# Refining a minibinder against a Gemmiger recombinase family protein

The target is a recombinase family protein from Gemmiger, or possibly one domain of it.

Target sequence: MIVVECLYTSNEIEEETILREQQKRCLAAAASYGWAVRREVFEPLQLSARGMDDRTGIQTILDDVCNRRFDLLMIASMDRLSYDKEEVKAFLAEMGLNGISIFNVGSNTVTLASGWDLMAFIRQMISPENGGDAQ

Starting 68-residue minibinder: SPKLVGFSEEQNEVVPLFIEFAEKAKGGKEVLSEKEFDQIKKDFKKGLNKKQRKIFEELEHYRAPPYQ

The binder meets the site in three places. Its N-terminal loop runs along the target strand carrying Val110 and Thr111. Its first helix rests against a target helix bearing Leu118, Met119, Ile122 and Ile126. Its C-terminal loop follows target residues 112 to 116 and places Tyr67 in a pocket lined by target Leu92, Met95, Gly96 and Ile102.

The structures and outcomes described here are predictions from a structural model, and none has been verified by experiment. Each round makes changes to the template, the best binder so far.

## Round 1: Lys3 to Arg, Leu4 to His, Phe18 to Tyr, Arg63 to Tyr

With these changes, predicted binding comes out far weaker than for the template, which is retained. The variant finds no reliable pose, so only the old contacts offer clues. Leu4 lies against target Val110, and Phe18 against target Leu118, Met119 and Ile122; both replacements bring polar groups to greasy surfaces. Tyr63 may also be unable to reproduce the arginine's hydrogen bond to the backbone of target Gly115.

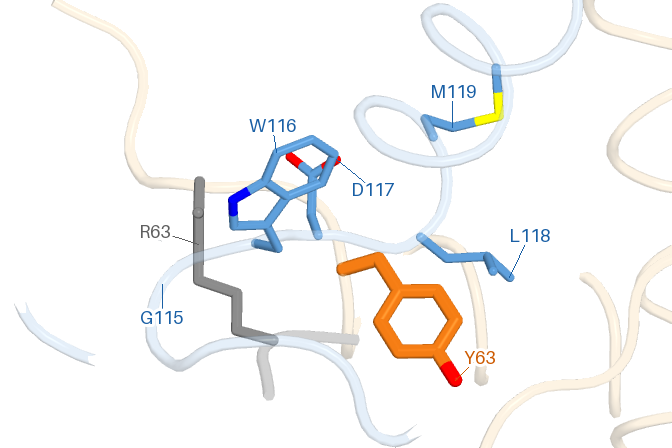
Arg63 to Tyr, laid onto the earlier pose near target Gly115, Trp116 and Asp117, with the old side chain gray, the new one orange and target residues blue. Each close-up shows one of several predicted models, with close polar atoms joined by dashes; the discussion ignores those that don't recur across predictions.

## Round 2: Phe7 to Trp, Tyr67 to Phe

The binder bearing Trp7 and Phe67 is predicted to fall far short of the template and is set aside. Its placement is uncertain. Tryptophan may be too bulky where Phe7 touches target Leu118, while Phe67 lacks the hydroxyl that bonds to the backbone of target Ile100. Either could contribute.

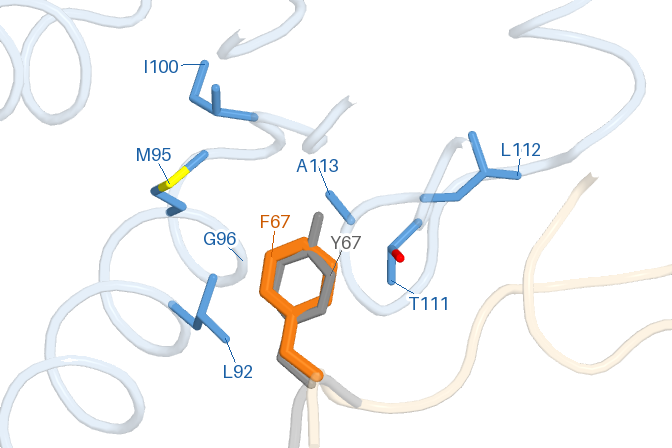
Tyr67 to Phe beside target Leu92, Met95, Gly96 and Ile100.

## Round 3: Pro2 to Leu, Leu4 to Val, Phe18 to Ile, Tyr67 to Phe

With the template as the baseline, these changes raise predicted affinity, and the variant becomes the template. Leu2 trades contact with target Trp35 for Phe103 and, having the amide hydrogen that proline lacks, forms a backbone hydrogen bond to target Tyr33. Val4 adds target Leu112 to its contact with Val110, and Ser1 now bonds to target Asn108.

Ile18 gives up target Leu118, and Phe67 stays in the pocket without the bond to target Ile100. A better-seated N-terminal loop plausibly outweighs these losses, although no change is isolated. Phe67 is evidently tolerated here, which casts suspicion on Trp7 in round 2.

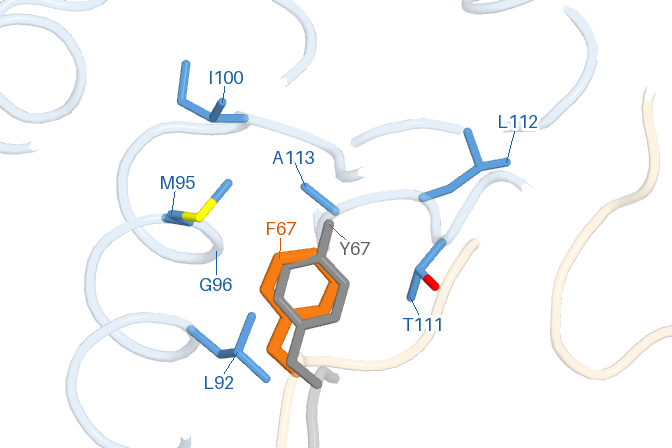
Tyr67 to Phe among target Leu92, Met95, Ile100 and Ala113.

## Round 4: Leu2 to Ala, Ile19 to Val, Glu60 to Arg, Phe67 to Asn

With these substitutions, modelled binding comes out much weaker, and the template stands. Small, polar Asn67 only grazes target Gly96 and Ser114, leaving the pocket largely empty. Ala2 keeps its backbone bond but no longer nestles against target Tyr33 and Val110, and Val19 falls short of target Met125. Arg60 gains contact with target Met119, apparently too little to offset the lost hydrophobic burial.

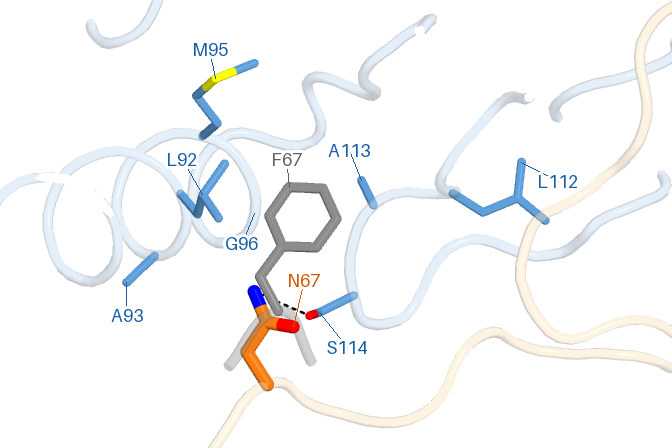
Phe67 to Asn near target Leu92, Met95, Gly96 and Ser114.

## Round 5: Ser1 to Asp, Leu2 to Glu, Lys29 to Phe, Phe67 to Leu

The binder bearing these changes greatly underperforms the template in the prediction and is dropped. No dependable pose emerges. Glu2 would put a charge among target Tyr33, Phe103 and Val110, and Leu67 would replace the flat ring in the pocket with a shorter, branched group. Both are plausible liabilities. Ser1 bonds through its backbone and Lys29 has no steady contact, so their replacements are harder to judge.

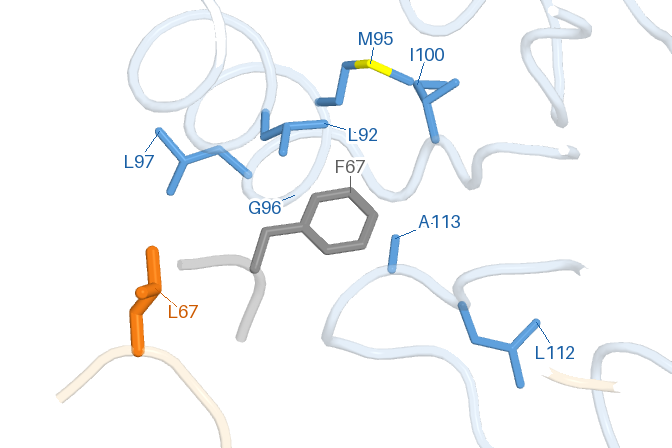
Phe67 to Leu, laid onto the earlier pose beside target Leu92, Met95 and Gly96.

## Round 6: Leu2 to Lys, Phe67 to Leu

With the template as the baseline, Lys2 and Leu67 sharply lower predicted affinity, and neither is kept. Again the binder cannot be placed with confidence. Either charge may be unwelcome on the nonpolar patch around target Phe103, but Leu67 accompanies both attempts and could itself explain them.

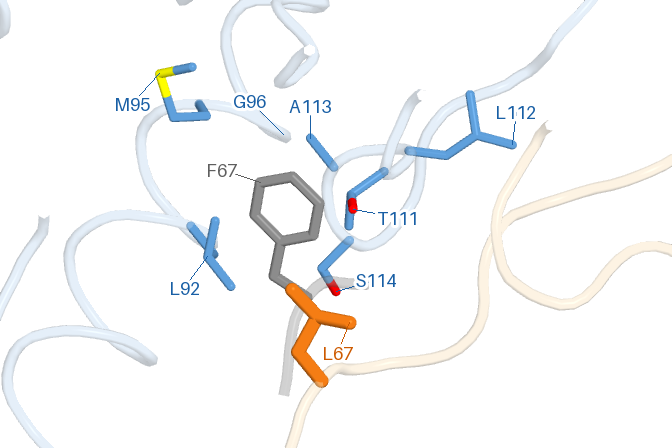
Phe67 to Leu near target Leu92, Met95, Leu112 and Ala113.

## Round 7: Phe7 to Tyr, Leu59 to Gln

With Tyr7 and Gln59, computed binding comes out far weaker, so the template is unchanged. The binder shifts: Tyr7 leaves target Leu118, enters the pocket that held Phe67 and bonds to the backbone of target Ile100. Meanwhile Val4 and Val5 lose their packing against target Val110. Gln59, like the leucine, only brushes target Leu118. The pocket seems to attract a tyrosine even at the expense of the rest of the interface.

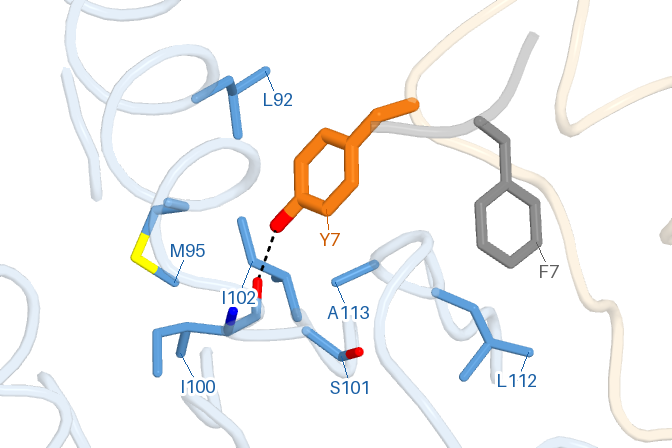
Phe7 to Tyr near target Leu92, Met95, Ile100 and Ile102, with the old binder laid onto the new pose.

## Round 8: Phe7 to His, Ala64 to Leu

The binder bearing His7 and Leu64 is expected to perform far below the template and is discarded. His7 makes no lasting contact. Ala64 sits against target Leu112 and pairs its backbone with target Trp116; Leu64 does neither, perhaps because it crowds this close approach. The pose moves, and Leu2, Val4 and Val5 all lose their packing on target Val110.

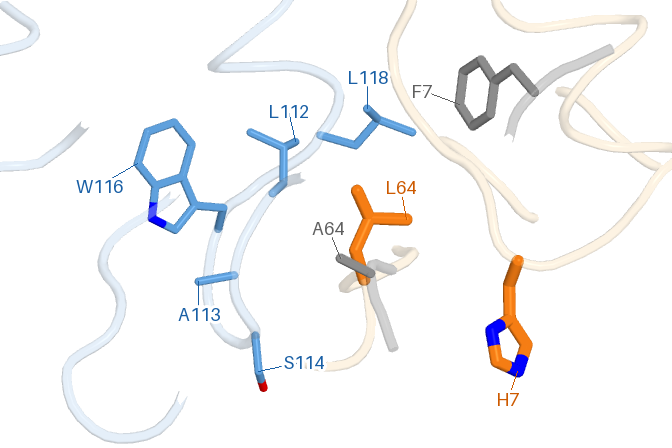
Ala64 to Leu and Phe7 to His, with target Leu112, Ser114, Trp116 and Leu118.

## Round 9: Lys26 to Val, Phe37 to Met

With the template as the baseline, Val26 and Met37 leave predicted affinity about level, and they are not adopted. Valine cannot make the lysine's hydrogen bond to the backbone of target Ile126, but still rests on that residue. Met37 loses only a glancing contact with target Arg123. The lysine's bond appears dispensable, as bonds that compete with water often are.

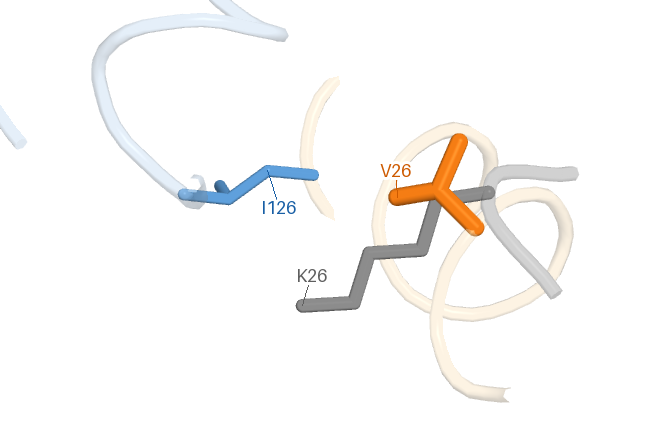
Lys26 to Val beside target Ile126.

## Round 10: Phe7 to Leu, Phe67 to Tyr

With Leu7 and Tyr67, predicted binding comes out stronger, and both enter the template. Tyr67 keeps the ring's contacts, reaches target Ile102, restores the hydrogen bond to the backbone of target Ile100 and adds a backbone bond to target Ser114. Leu7 only skims target Leu118, but Leu59 now settles against it. A hydroxyl with a ready partner in the pocket is the likeliest source of the gain, though Leu7 may share the credit.

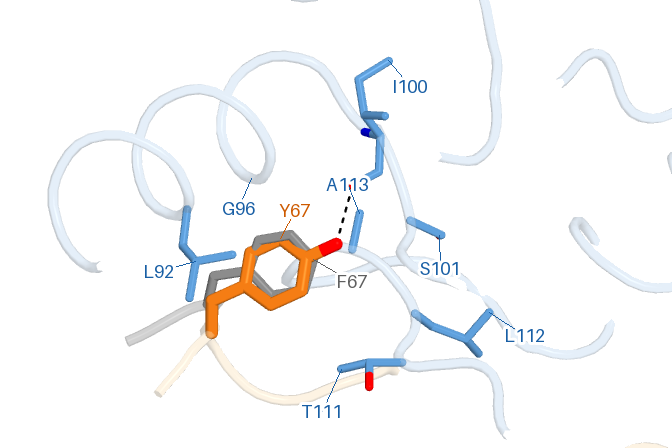
Phe67 to Tyr among target Leu92, Gly96, Ile100 and Ala113.

## Round 11: Ala22 to Gly, Glu23 to Gly, Arg63 to His, Tyr67 to Phe

The binder bearing these changes is predicted to trail the template badly and goes no further. Gly23 loses most of the glutamate's contact with target Ile126, and consecutive glycines probably loosen the first helix, where Ile19 parts from target Met125. His63 touches target Asp117 instead of bonding to Gly115, and Phe67 forfeits the bond to target Ile100. Since Phe67 is tolerated in round 3, it is unlikely to explain so large a fall alone.

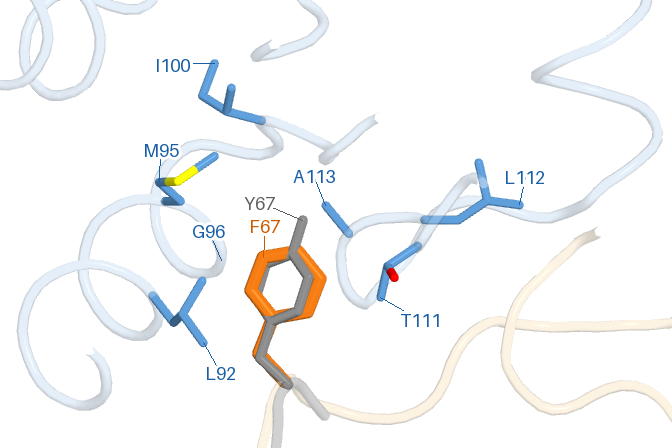
Tyr67 to Phe near target Met95, Gly96, Ile100 and Thr111.

## Round 12: Val4 to Thr, Ile18 to Lys, Glu60 to Lys, Pro66 to Leu

With the template as the baseline, these changes steeply lower computed affinity and are rejected. The model settles on no convincing pose. Lys18 would bring a charge against target Met119 and Ile122, and Thr4 a hydroxyl against target Val110 and Leu112, both costly to strip of water. Glu60 and Pro66 lie at the fringe, although losing the proline could slacken the loop leading to Tyr67.

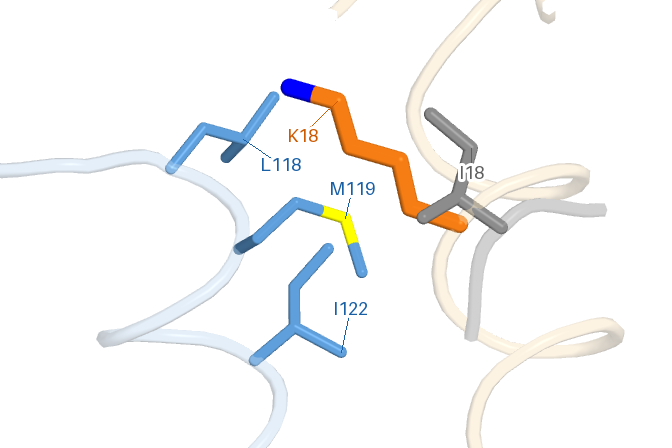
Ile18 to Lys, laid onto the earlier pose beside target Leu118, Met119 and Ile122.

## Round 13: Leu2 to Ile, Glu30 to Lys

With Ile2 and Lys30, predicted binding comes out about equal to the template, which stays in place. Ile2 retains target Tyr33, Phe103 and Val110 and adds Trp35, while Tyr67 loses its backbone bond to target Ser114. Neither residue at position 30 engages the target steadily. The patch seems to accept either branched hydrophobic shape.

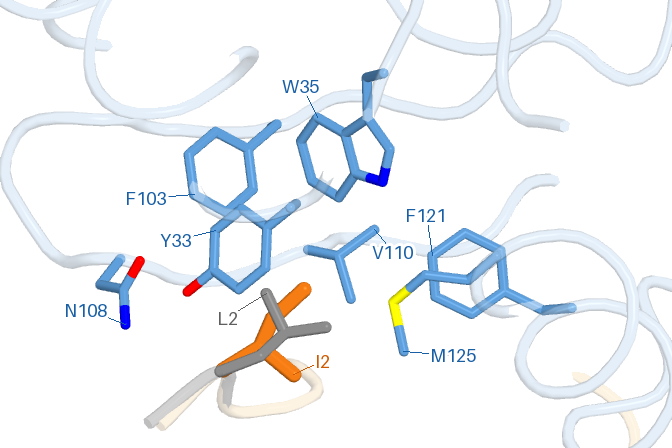
Leu2 to Ile among target Tyr33, Trp35, Phe103 and Val110.

## Round 14: Ser1 to Ala, Lys3 to Asp, Val4 to Ala, Glu23 to Asp

The binder bearing these changes fares far worse than the template in the model and is not kept. It has no trustworthy pose. Lys3 pairs its backbone with target Asn108 and Val110, and aspartate is poorly suited to such strand-like geometry. Ala4 offers less surface to target Val110 and Leu112, and Asp23 less reach toward target Ile126. Together these may unseat the binder.

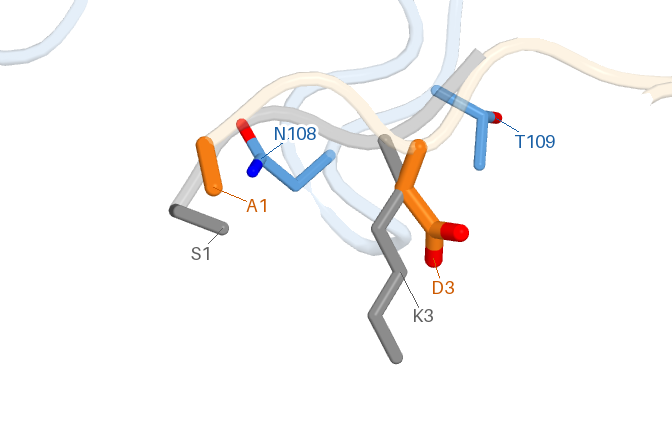
Lys3 to Asp and Ser1 to Ala beside target Asn108 and Thr109.

## Round 15: Ile19 to Val, Glu23 to Lys, Arg63 to Gln, Ala64 to Ile

With the template as the baseline, these changes lower predicted affinity, and none is carried forward. Val19 loses target Ile122, while Lys23 still lies on target Ile126. Gln63 exchanges the bond to target Gly115 for contact with Asp117. Ile64 keeps its backbone bonds and touches more of the target loop, yet Tyr67 loses target Met95 and Gly96. Added bulk at position 64 may lever the tyrosine partly out of its pocket.

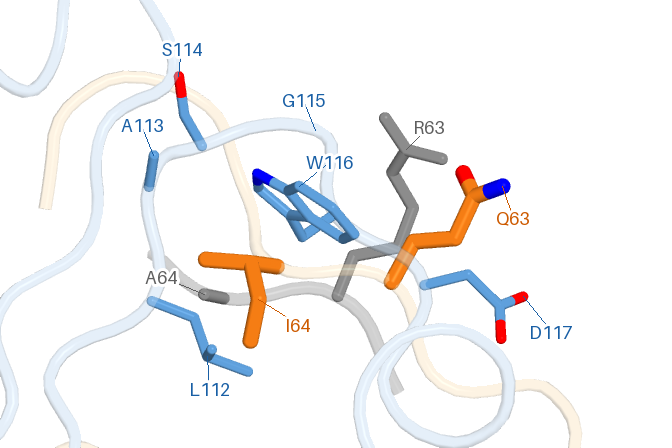
Ala64 to Ile and Arg63 to Gln along target Leu112 to Asp117.

## Round 16: Lys3 to Thr, Ala64 to Ser

With Thr3 and Ser64, modelled binding comes out weaker, and the template holds. Thr3 preserves the backbone pairing, and Ser64 adds hydrogen bonds to the backbone of target Leu112, Ala113, Gly115 and Trp116. Elsewhere, Leu2 loses target Tyr33 and Tyr67 loses its bond to target Ser114. The contacts do not clearly explain the decline; the new bonds may not repay the cost of burying a hydroxyl.

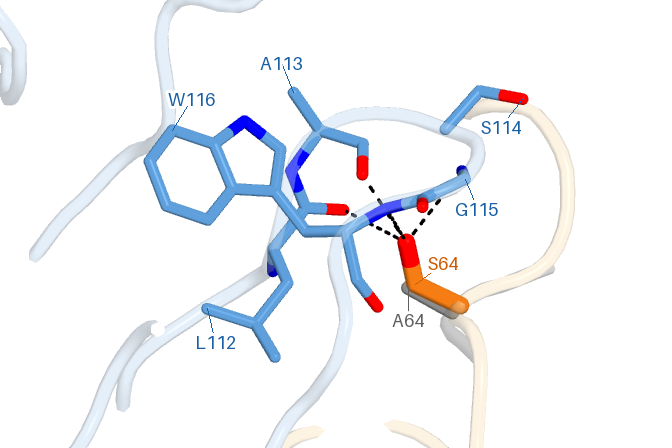
Ala64 to Ser beside target Leu112, Ala113, Gly115 and Trp116.

## Round 17: Leu2 to Met, Tyr67 to Leu

The binder bearing Met2 and Leu67 is predicted to underperform the template and is set aside. The long methionine keeps the leucine's contacts and extends to target Trp35, Phe121 and Met125. Leu67, however, holds only target Leu92 and makes none of the tyrosine's hydrogen bonds. The underfilled pocket probably accounts for the loss, consistent with rounds 5 and 6.

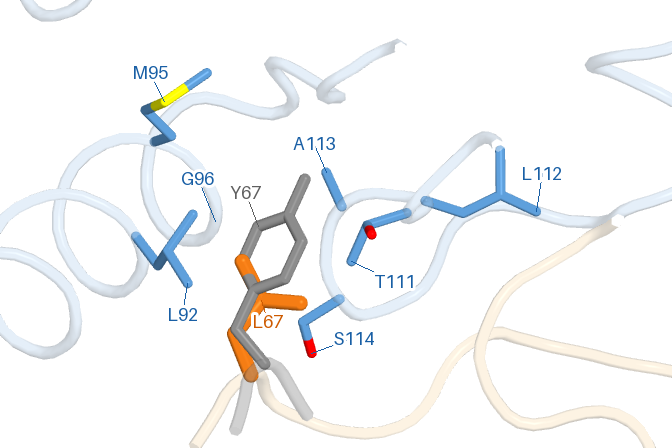
Tyr67 to Leu near target Leu92, Met95, Gly96 and Ala113.

## Round 18: Leu2 to Ile, Glu20 to Asp

With the template as the baseline, Ile2 and Asp20 raise predicted affinity, and both are adopted. Ile2 again adds target Trp35, while position 20, in the first helix, has no steady contact before or after. Leu32 now touches target Ile126 and bonds through its backbone to target Arg123, and Phe37 meets target Met119. Ile18 loses target Met119, and the bonds from Lys26 to target Ile126 and from Tyr67 to target Ser114 disappear.

Ile2 also appears in the neutral round 13, so it cannot simply take the credit. Asp20 may subtly reposition the helices, but the contacts do not establish this.

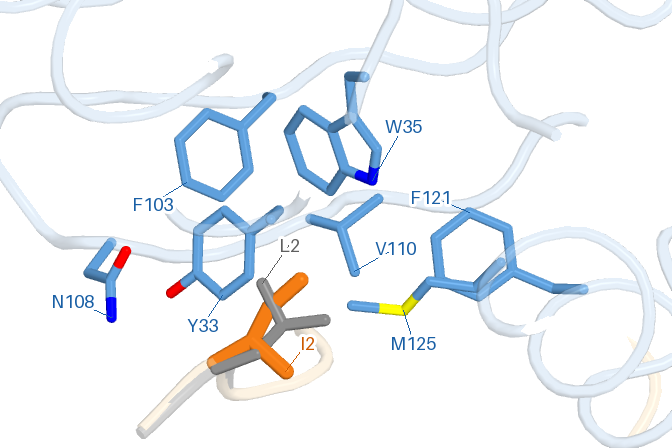
Leu2 to Ile against target Tyr33, Trp35, Phe103 and Val110.

## The final design

The round 18 binder is the best overall, with a confidently modelled interface and far stronger predicted binding than the start. It carries Pro2 to Ile, Leu4 to Val, Phe7 to Leu, Phe18 to Ile and Glu20 to Asp, with Tyr67 restored.

Final sequence: SIKVVGLSEEQNEVVPLIIDFAEKAKGGKEVLSEKEFDQIKKDFKKGLNKKQRKIFEELEHYRAPPYQ

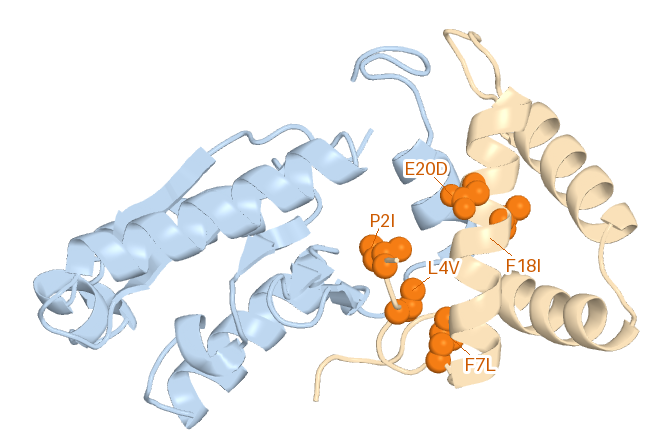
The final complex, with the target pale blue, the binder pale orange and side chains that differ from the start as orange spheres.

## What this target wants from a binder

The predictions favor an aromatic anchor at binder position 67, preferably tyrosine, whose ring fills the pocket at target Leu92, Met95 and Gly96 while its hydroxyl bonds to the backbone of target Ile100. Nearby, they favor alanine at position 64, small enough for close backbone pairing with target Gly115 and Trp116.

At the N-terminus, they favor backbone pairing of binder residues 3 and 5 with the target strand, supported by isoleucine or leucine at position 2 and valine at position 4. Along the target helix from Leu118 to Ile126, they favor nonpolar packing, supplied by binder Ile19, Leu32, Phe37, Phe56 and Leu59, with an intact first helix.

The predictions disfavor leucine or asparagine at binder position 67, charges at 2 or 18, polar groups at 4, larger residues at 64, glycines in the first helix and a competing tyrosine at 7. These changes were all tested alongside others, so each caution is an inference.